Researcher: The target is a NUDIX domain-containing protein from Bacillaceae. The structures and the binding effects here are all computed, not measured.
Target sequence: MKNPFHHLARAVFINENKILLAQAKGDTNTFLPGGHVEFGESANETLKREIQEEMGIDCAPDHFLGLIEHKWEKKGILHCEINQLFEVKSSELSLDINPPSCEPHLSFFGVV
Starting design, a minibinder: QRFSEFQIEWFDDDGDPHIVTVTFANGISLKDKFRIVIAALDLSKEDQIKVLEAIIEALKDDEDDDDNEELLQALEALLEALKEEQ

In silico complex, binder last:
């Protein structure tokens, strides 16, 4: 049985009031914008690529915030993932309004 | 710095175990650390509530730290806000 391992980069767009989340249409789960680090990419390159693909904006990954390791079991399969977290800034984004989505199955919104 | 390296464990609605290990860089407020942890995981609101409840319960079991009361009040306010966003 194959055990999946995932390496992701996650963008933290945060201010005093809100943090930006993503949600797939029809899902109740939310997550930080970003995605899988592809072979040959740094986490910063992943974030620039994924944020452009998802929201159509240029961003500047800034401070490394940390690492979140997540293990869970589903249907007898152990999943392991590592999430590299960066604070990310963009002059094209305000957390006071929902940003546009360039992916028809995703929406983006700030929460408290 | 408090809560710069810690582990959270819970069972989801299907009864499957989850283990999260968190390592934060310096300079992040406690409120933001917990907001980021909950946000970073691909979780339903119900599982976000379970994670936060587990953190709160663990802090209540630590009877040696008077600072836990102020943090617990902040975390319980965050928990209430999550429940009201339904």
What do V22A, A39G, L43E and L82V do together?

Modeller: In the binder, V22 on strand 2 lies against the target's I68. A39 on helix 1 pairs backbone to backbone with the target's L32 and touches its side chain. Loop residue L43 grazes N29 and T30, and L82 on helix 3 touches nothing. The round ranks level with the reference, which stays. A22 and E43 make only light contacts, while G39 keeps the backbone bond but loses the side-chain contact. The greasy surface given up may be too small to matter.

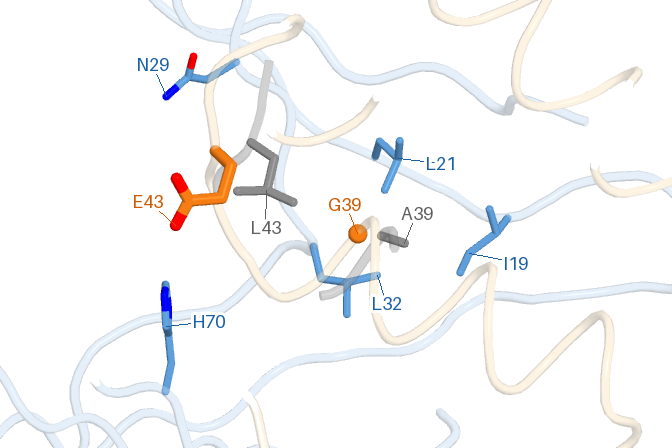
A39G and L43E with the target's I19, L21, N29, L32 and H70; old side chains are gray, new ones orange and target residues blue. Only one of the repeated predictions is pictured each time, with dashes for its possible hydrogen bonds; the text goes by what most predictions agree on, which may be fewer bonds.

Researcher: And P17K + V22A + S44P?

Modeller: P17 on strand 2 pairs with the target's E73 through the backbone and also touches its side chain. V22 covers I68, and the backbone of loop residue S44 bonds to N29. This round ranks higher, so all three replacements enter the reference. K17 keeps the backbone pairing, A22 touches L67 and I68 lightly, and P44 rests against N29 without the old bond. Lysine's positive charge near acidic E73 may help, but the three effects can't be separated.

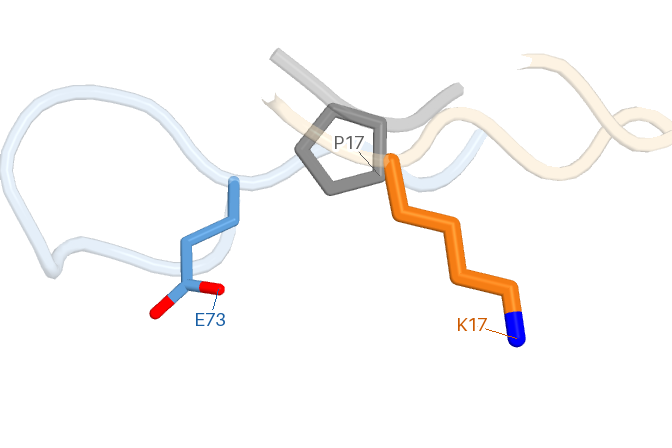
P17K beside the target's E73.

Researcher: On that reference, what about I19T, A25E and A39G?

Modeller: I19 on strand 2 pairs with the target's K71 and touches its side chain. A25, in the loop after that strand, does the same with L65, and A39 with L32. The calculation disfavors the set, and the reference stands. T19 keeps both contacts. E25 gains a hydrogen bond to H63 but no longer covers L65, and G39 loses its side-chain contact with L32. A charged residue probably suits greasy L65 poorly.

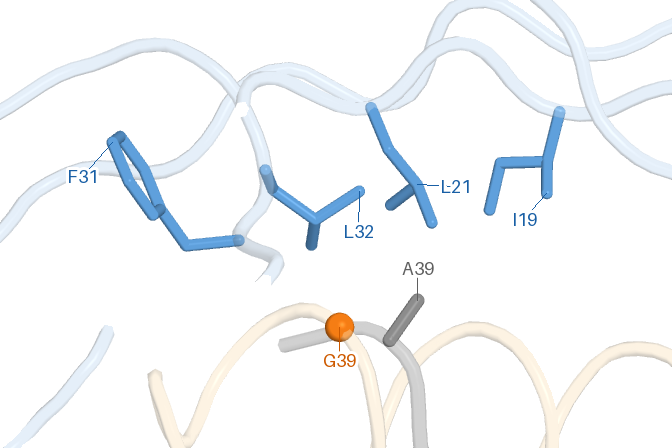
A39G with the target's I19, L21, F31 and L32.

Researcher: I19T again, now with T21N and D32M?

Modeller: I19 is placed as before. T21, also on strand 2, pairs with the target's E69 through the backbone, and D32 on helix 1 sits on I14. The result is a near tie, so nothing is carried forward. T19 and M32 hold the old contacts, and N21 adds a side-chain contact with E69. Elsewhere, the binder's R35 loses its contact with I14 and its bonds to the backbone of N15 and K18. Those gains and losses may cancel.

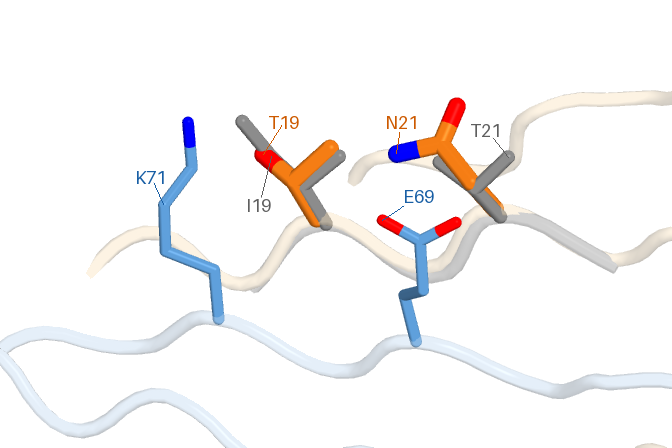
I19T and T21N with the target's E69 and K71.

Researcher: What if only A39G and L43E are combined?

Modeller: A39 pairs with and covers the target's L32, while L43 grazes N29, T30 and H70. The pair ranks lower, and the reference is unchanged. G39 keeps only the backbone bond. E43 settles against H70 as the binder's L41 leaves it, and R35 gains a bond to the backbone of N17. These mixed changes don't explain the drop.

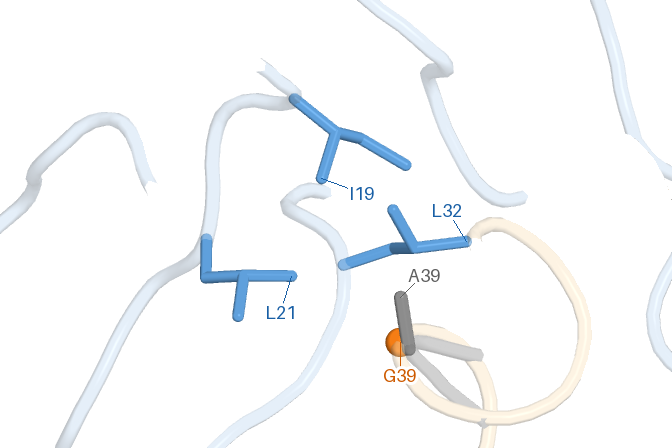
A39G with the target's I19, L21 and L32.

Researcher: W10Y + I19T + A25R + L43E?

Modeller: W10 on strand 1 grazes the target's H70. I19 and A25 pair with K71 and L65 and touch their side chains, and L43 skims N29, T30 and H70. The calculation strongly disfavors this round, so the reference holds. Y10, T19 and E43 keep much the same contacts. R25 reaches H63 and L65, and its side chain bonds to the backbone of F64. More contact doesn't mean a better rank here; placing a charge beside L65 may be costly.

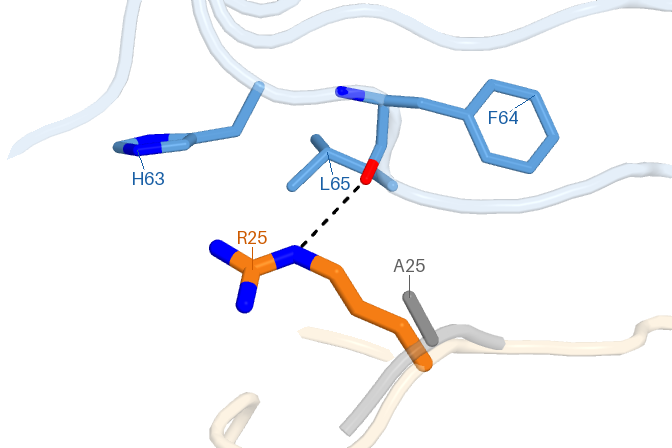
A25R with the target's H63, F64 and L65.

Researcher: Now W10T, H18T, F24I and R35N.

Modeller: W10 grazes the target's H70. H18 on strand 2 hydrogen-bonds to H70 and lies against W72, and F24 lightly touches L65, G66 and L85. On helix 1, R35 covers I14 and its side chain bonds to the backbone of N15 and K18. The set ranks far lower and is dropped. T10 touches nothing, T18 loses the hydrogen bond, I24 stays in light contact, and N35 only skims I19. Asparagine is shorter than arginine and uncharged, so it probably can't replace R35's reach, though four changes share the result.

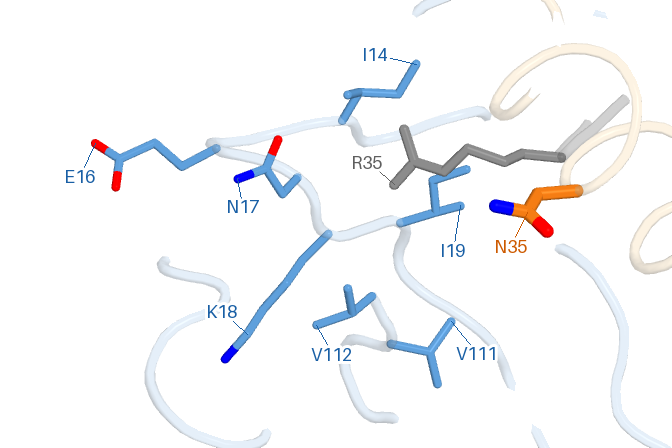
R35N with the target's I14, E16, N17, K18, I19, V111 and V112.

Researcher: How does D16K + I28V + V37P + D42T fare?

Modeller: D16 on strand 2 sits by the target's E73, loop residue I28 covers L65, and V37 on helix 1 covers I68. D42, in the loop after helix 1, bonds to N29 through both backbone and side chain and touches F31. The round falls far below the reference, which stays. K16 has only slight contact with E73 and K74, while V28 and P37 stay on their partners. T42 keeps F31 but loses both bonds to N29, a likely part of the cost.

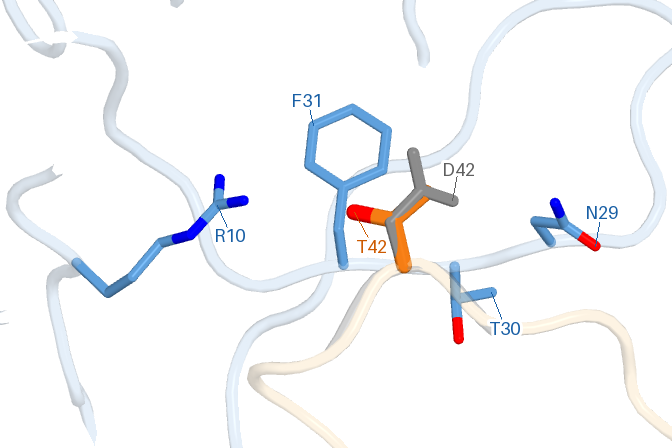
D42T with the target's R10, N29, T30 and F31.

Researcher: What about two charged positions, E5R and D14E?

Modeller: Neither E5 on strand 1 nor loop residue D14 has a lasting contact in this reference. The calculation sees no real difference, so the reference stays. R5 now skims the target's E69, and E14 skims K74. Both pairs have opposite charges, but such light contacts would be expected to add little.

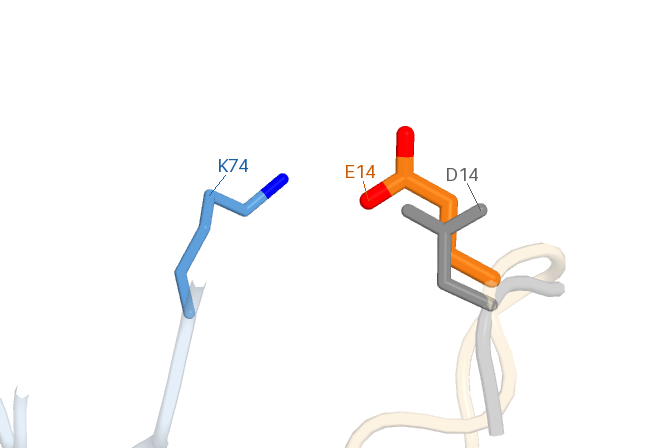
D14E beside the target's K74.

Researcher: I19M with L43F?

Modeller: I19 pairs with and touches the target's K71, and L43 grazes N29, T30 and H70. Together the replacements are heavily disfavored, and the reference remains. M19 keeps both contacts with K71. F43 bonds to N29 through its backbone, while neighboring D42 loses its own backbone bond there. Phenylalanine's bulk may disturb that loop, but the contacts don't account for so large a drop.

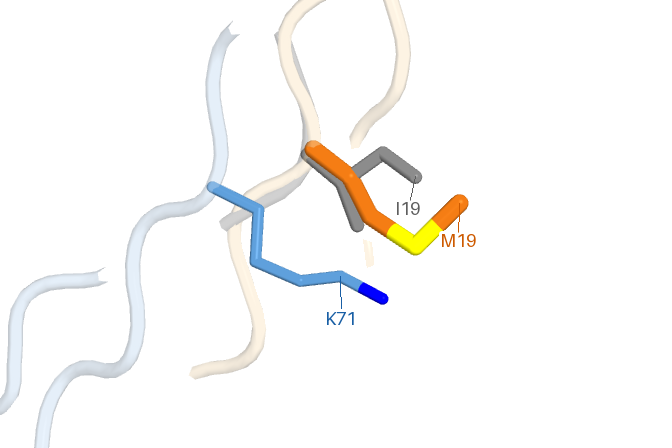
I19M beside the target's K71.

Researcher: And W10Y, T21N, I38L and K45V?

Modeller: W10 grazes the target's H70, and T21 pairs with E69 through the backbone. I38 on helix 1 and K45 on helix 2 touch nothing. This set is favored, and all four replacements join the reference. Y10 still grazes H70, N21 adds a side-chain contact with E69, V45 lightly meets T28, and L38 stays clear of the target. Polar asparagine plausibly suits charged E69, but the gain belongs to the set.

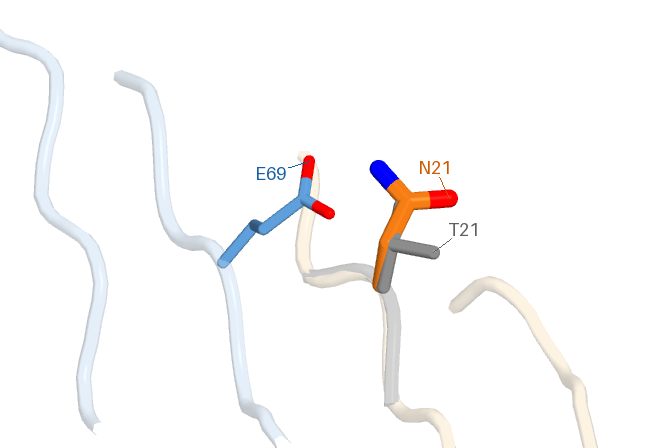
T21N beside the target's E69.

Researcher: With those in place, I28L + R35K + D42E?

Modeller: I28 covers the target's L65, and R35 covers I14 and I19. D42 touches F31 and bonds to N29 through backbone and side chain. The round ranks far lower, so none of it is kept. L28 only skims I14 and L65. K35 bonds to the backbone of V112 but leaves I14 and I19. E42 forms a salt bridge with R10 yet loses its side-chain bond to N29. The new charge pairing apparently doesn't make up for the lost contacts.

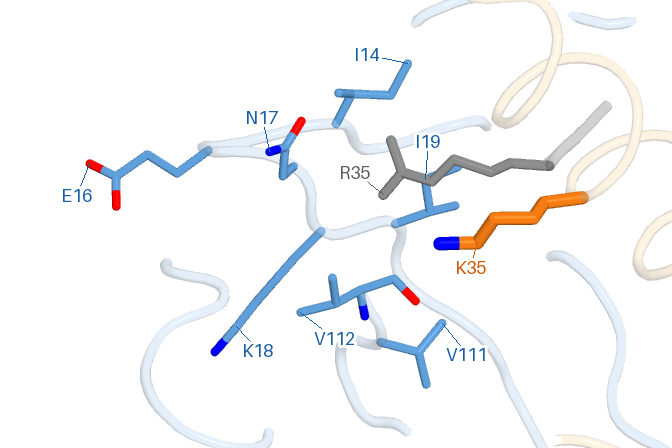
R35K with the target's I14, E16, N17, K18, I19, V111 and V112.

Researcher: A39G with L52V?

Modeller: A39 pairs with the target's L32 and touches its side chain; L52 on helix 2 makes no contact. The pair ranks higher, and both replacements are carried forward. G39 keeps the backbone bond. Elsewhere, the side chains of K31 and R35 gain bonds to N17 and to the backbone of V111. The smaller glycine may let the helix sit differently, but A39G fared worse in two earlier sets, so its effect seems to depend on its surroundings.

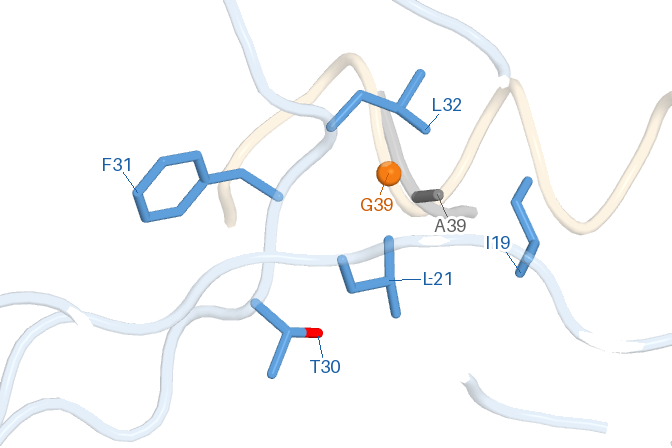
A39G with the target's I19, L21, T30, F31 and L32.

Researcher: T23V + D32M + L43E on the new reference?

Modeller: T23 on strand 2 pairs with the target's L67 through the backbone, D32 sits on I14, and L43 grazes N29 and H70. The set is disfavored, and the reference stays. V23 keeps its pairing, M32 spreads over I14, N17 and I19, and E43 pairs with T30 through the backbone. However, the binder's D12 loses its salt bridge with K74, and K31 its bond to N17. Those lost polar links may outweigh the added contact.

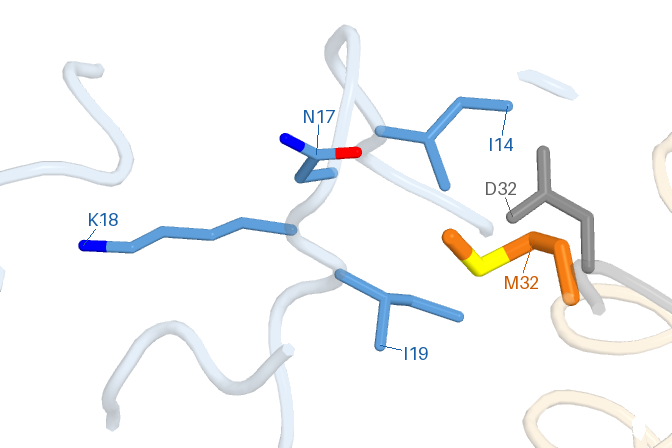
D32M with the target's I14, N17, K18 and I19.

Researcher: What follows from I28F, G39A, E76R and A81E?

Modeller: I28 covers the target's L65, and G39 holds L32 by its backbone alone. E76 and A81, on helix 3, are away from the target. The result is far worse, so the reference is kept. F28 still covers L65, A39 regains the side-chain contact with L32, and R76 and E81 touch nothing. V45 loses a backbone bond to T28, which hardly explains the size of the drop.

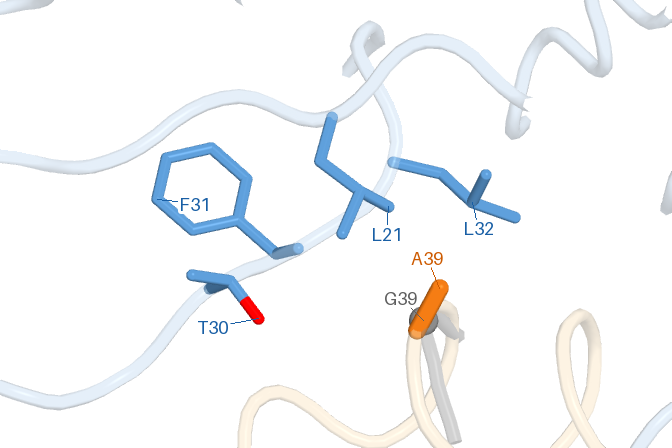
G39A with the target's L21, T30, F31 and L32.

Researcher: I19T + G27N?

Modeller: In this reference I19 meets the target's K71 only through backbone pairing, and loop residue G27 touches nothing. The ranking barely moves, and the reference stays. T19 adds a side-chain contact with K71, while N27 remains free. D16 leaves K74 and F24 leaves L85, which may offset that gain.

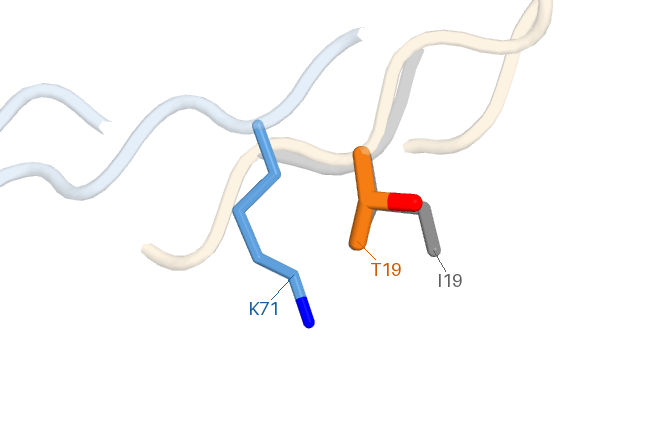
I19T beside the target's K71.

Researcher: And I19T with L43E?

Modeller: I19 pairs with the target's K71, and L43 grazes N29 and H70. This is another draw, with no change to the reference. T19 keeps the pairing, E43 skims T28, N29, T30 and H70, and Y10 gains a hydrogen bond to H70. Because the backbone makes the main contact at 19, the side chain there may matter less.

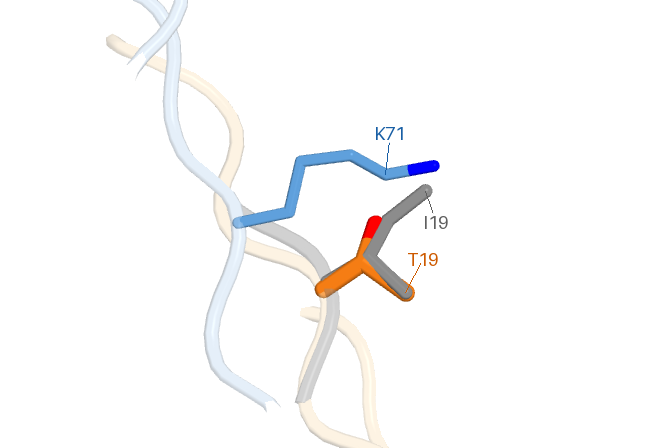
I19T with the target's K71.

Researcher: D14E, A25R, G39A and D61A?

Modeller: D14 forms a salt bridge with the target's K74. A25 pairs with and covers L65, G39 pairs with L32, and D61 on helix 2 is free of the target. The set ranks lower, and the reference stands. E14 keeps the salt bridge, R25 touches H63 and L65, A39 covers L32, and A61 touches nothing. K31 and R35 lose their bonds to N17 and the backbone of V111. A charge next to L65 again looks unhelpful.

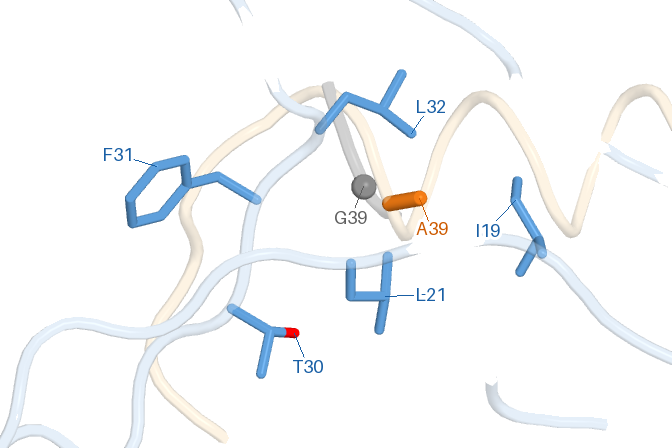
G39A with the target's I19, L21, T30, F31 and L32.

Researcher: Which design leads, and what does this target want?

Modeller: The best is the reference from A39G + L52V, which also carries P17K, V22A, S44P, W10Y, T21N, I38L and K45V. It ranks far higher than the start.
Best design: QRFSEFQIEYFDDDGDKHIVNATFANGISLKDKFRIVLGALDLPVEDQIKVVEAIIEALKDDEDDDDNEELLQALEALLEALKEEQ

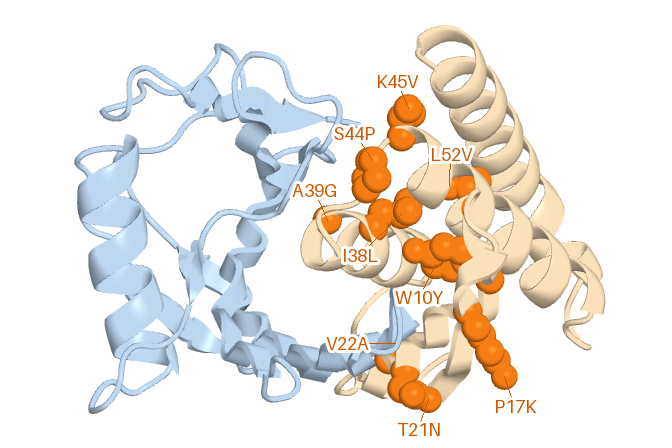
The whole complex, with the target pale blue, the binder pale orange and the side chains that differ from the start as orange spheres.

Modeller: The predictions favor a binder strand paired with the target's 65–71 stretch through I19, N21, T23 and A25. Threonine is tolerated at 19 in some sets, and asparagine suits 21. Position 25 wants something small and uncharged: every set with glutamate or arginine there ranks lower. Acidic residues at 12, 14 and 16 suit K74, and H18 suits H70 and W72.

On helix 1, the predictions favor keeping R35, which reaches the target's I19 and the backbone of N17 and V111, and D42, which holds N29. Sets replacing either do far worse, even with similar side chains. I28 is best left on L65, since valine, leucine and phenylalanine all appear in sets that fall sharply. Glycine at 39 works in the best design but not in every background. L43E never appears in a set that gains. Since every round combines replacements, these remain leanings, not proven single effects.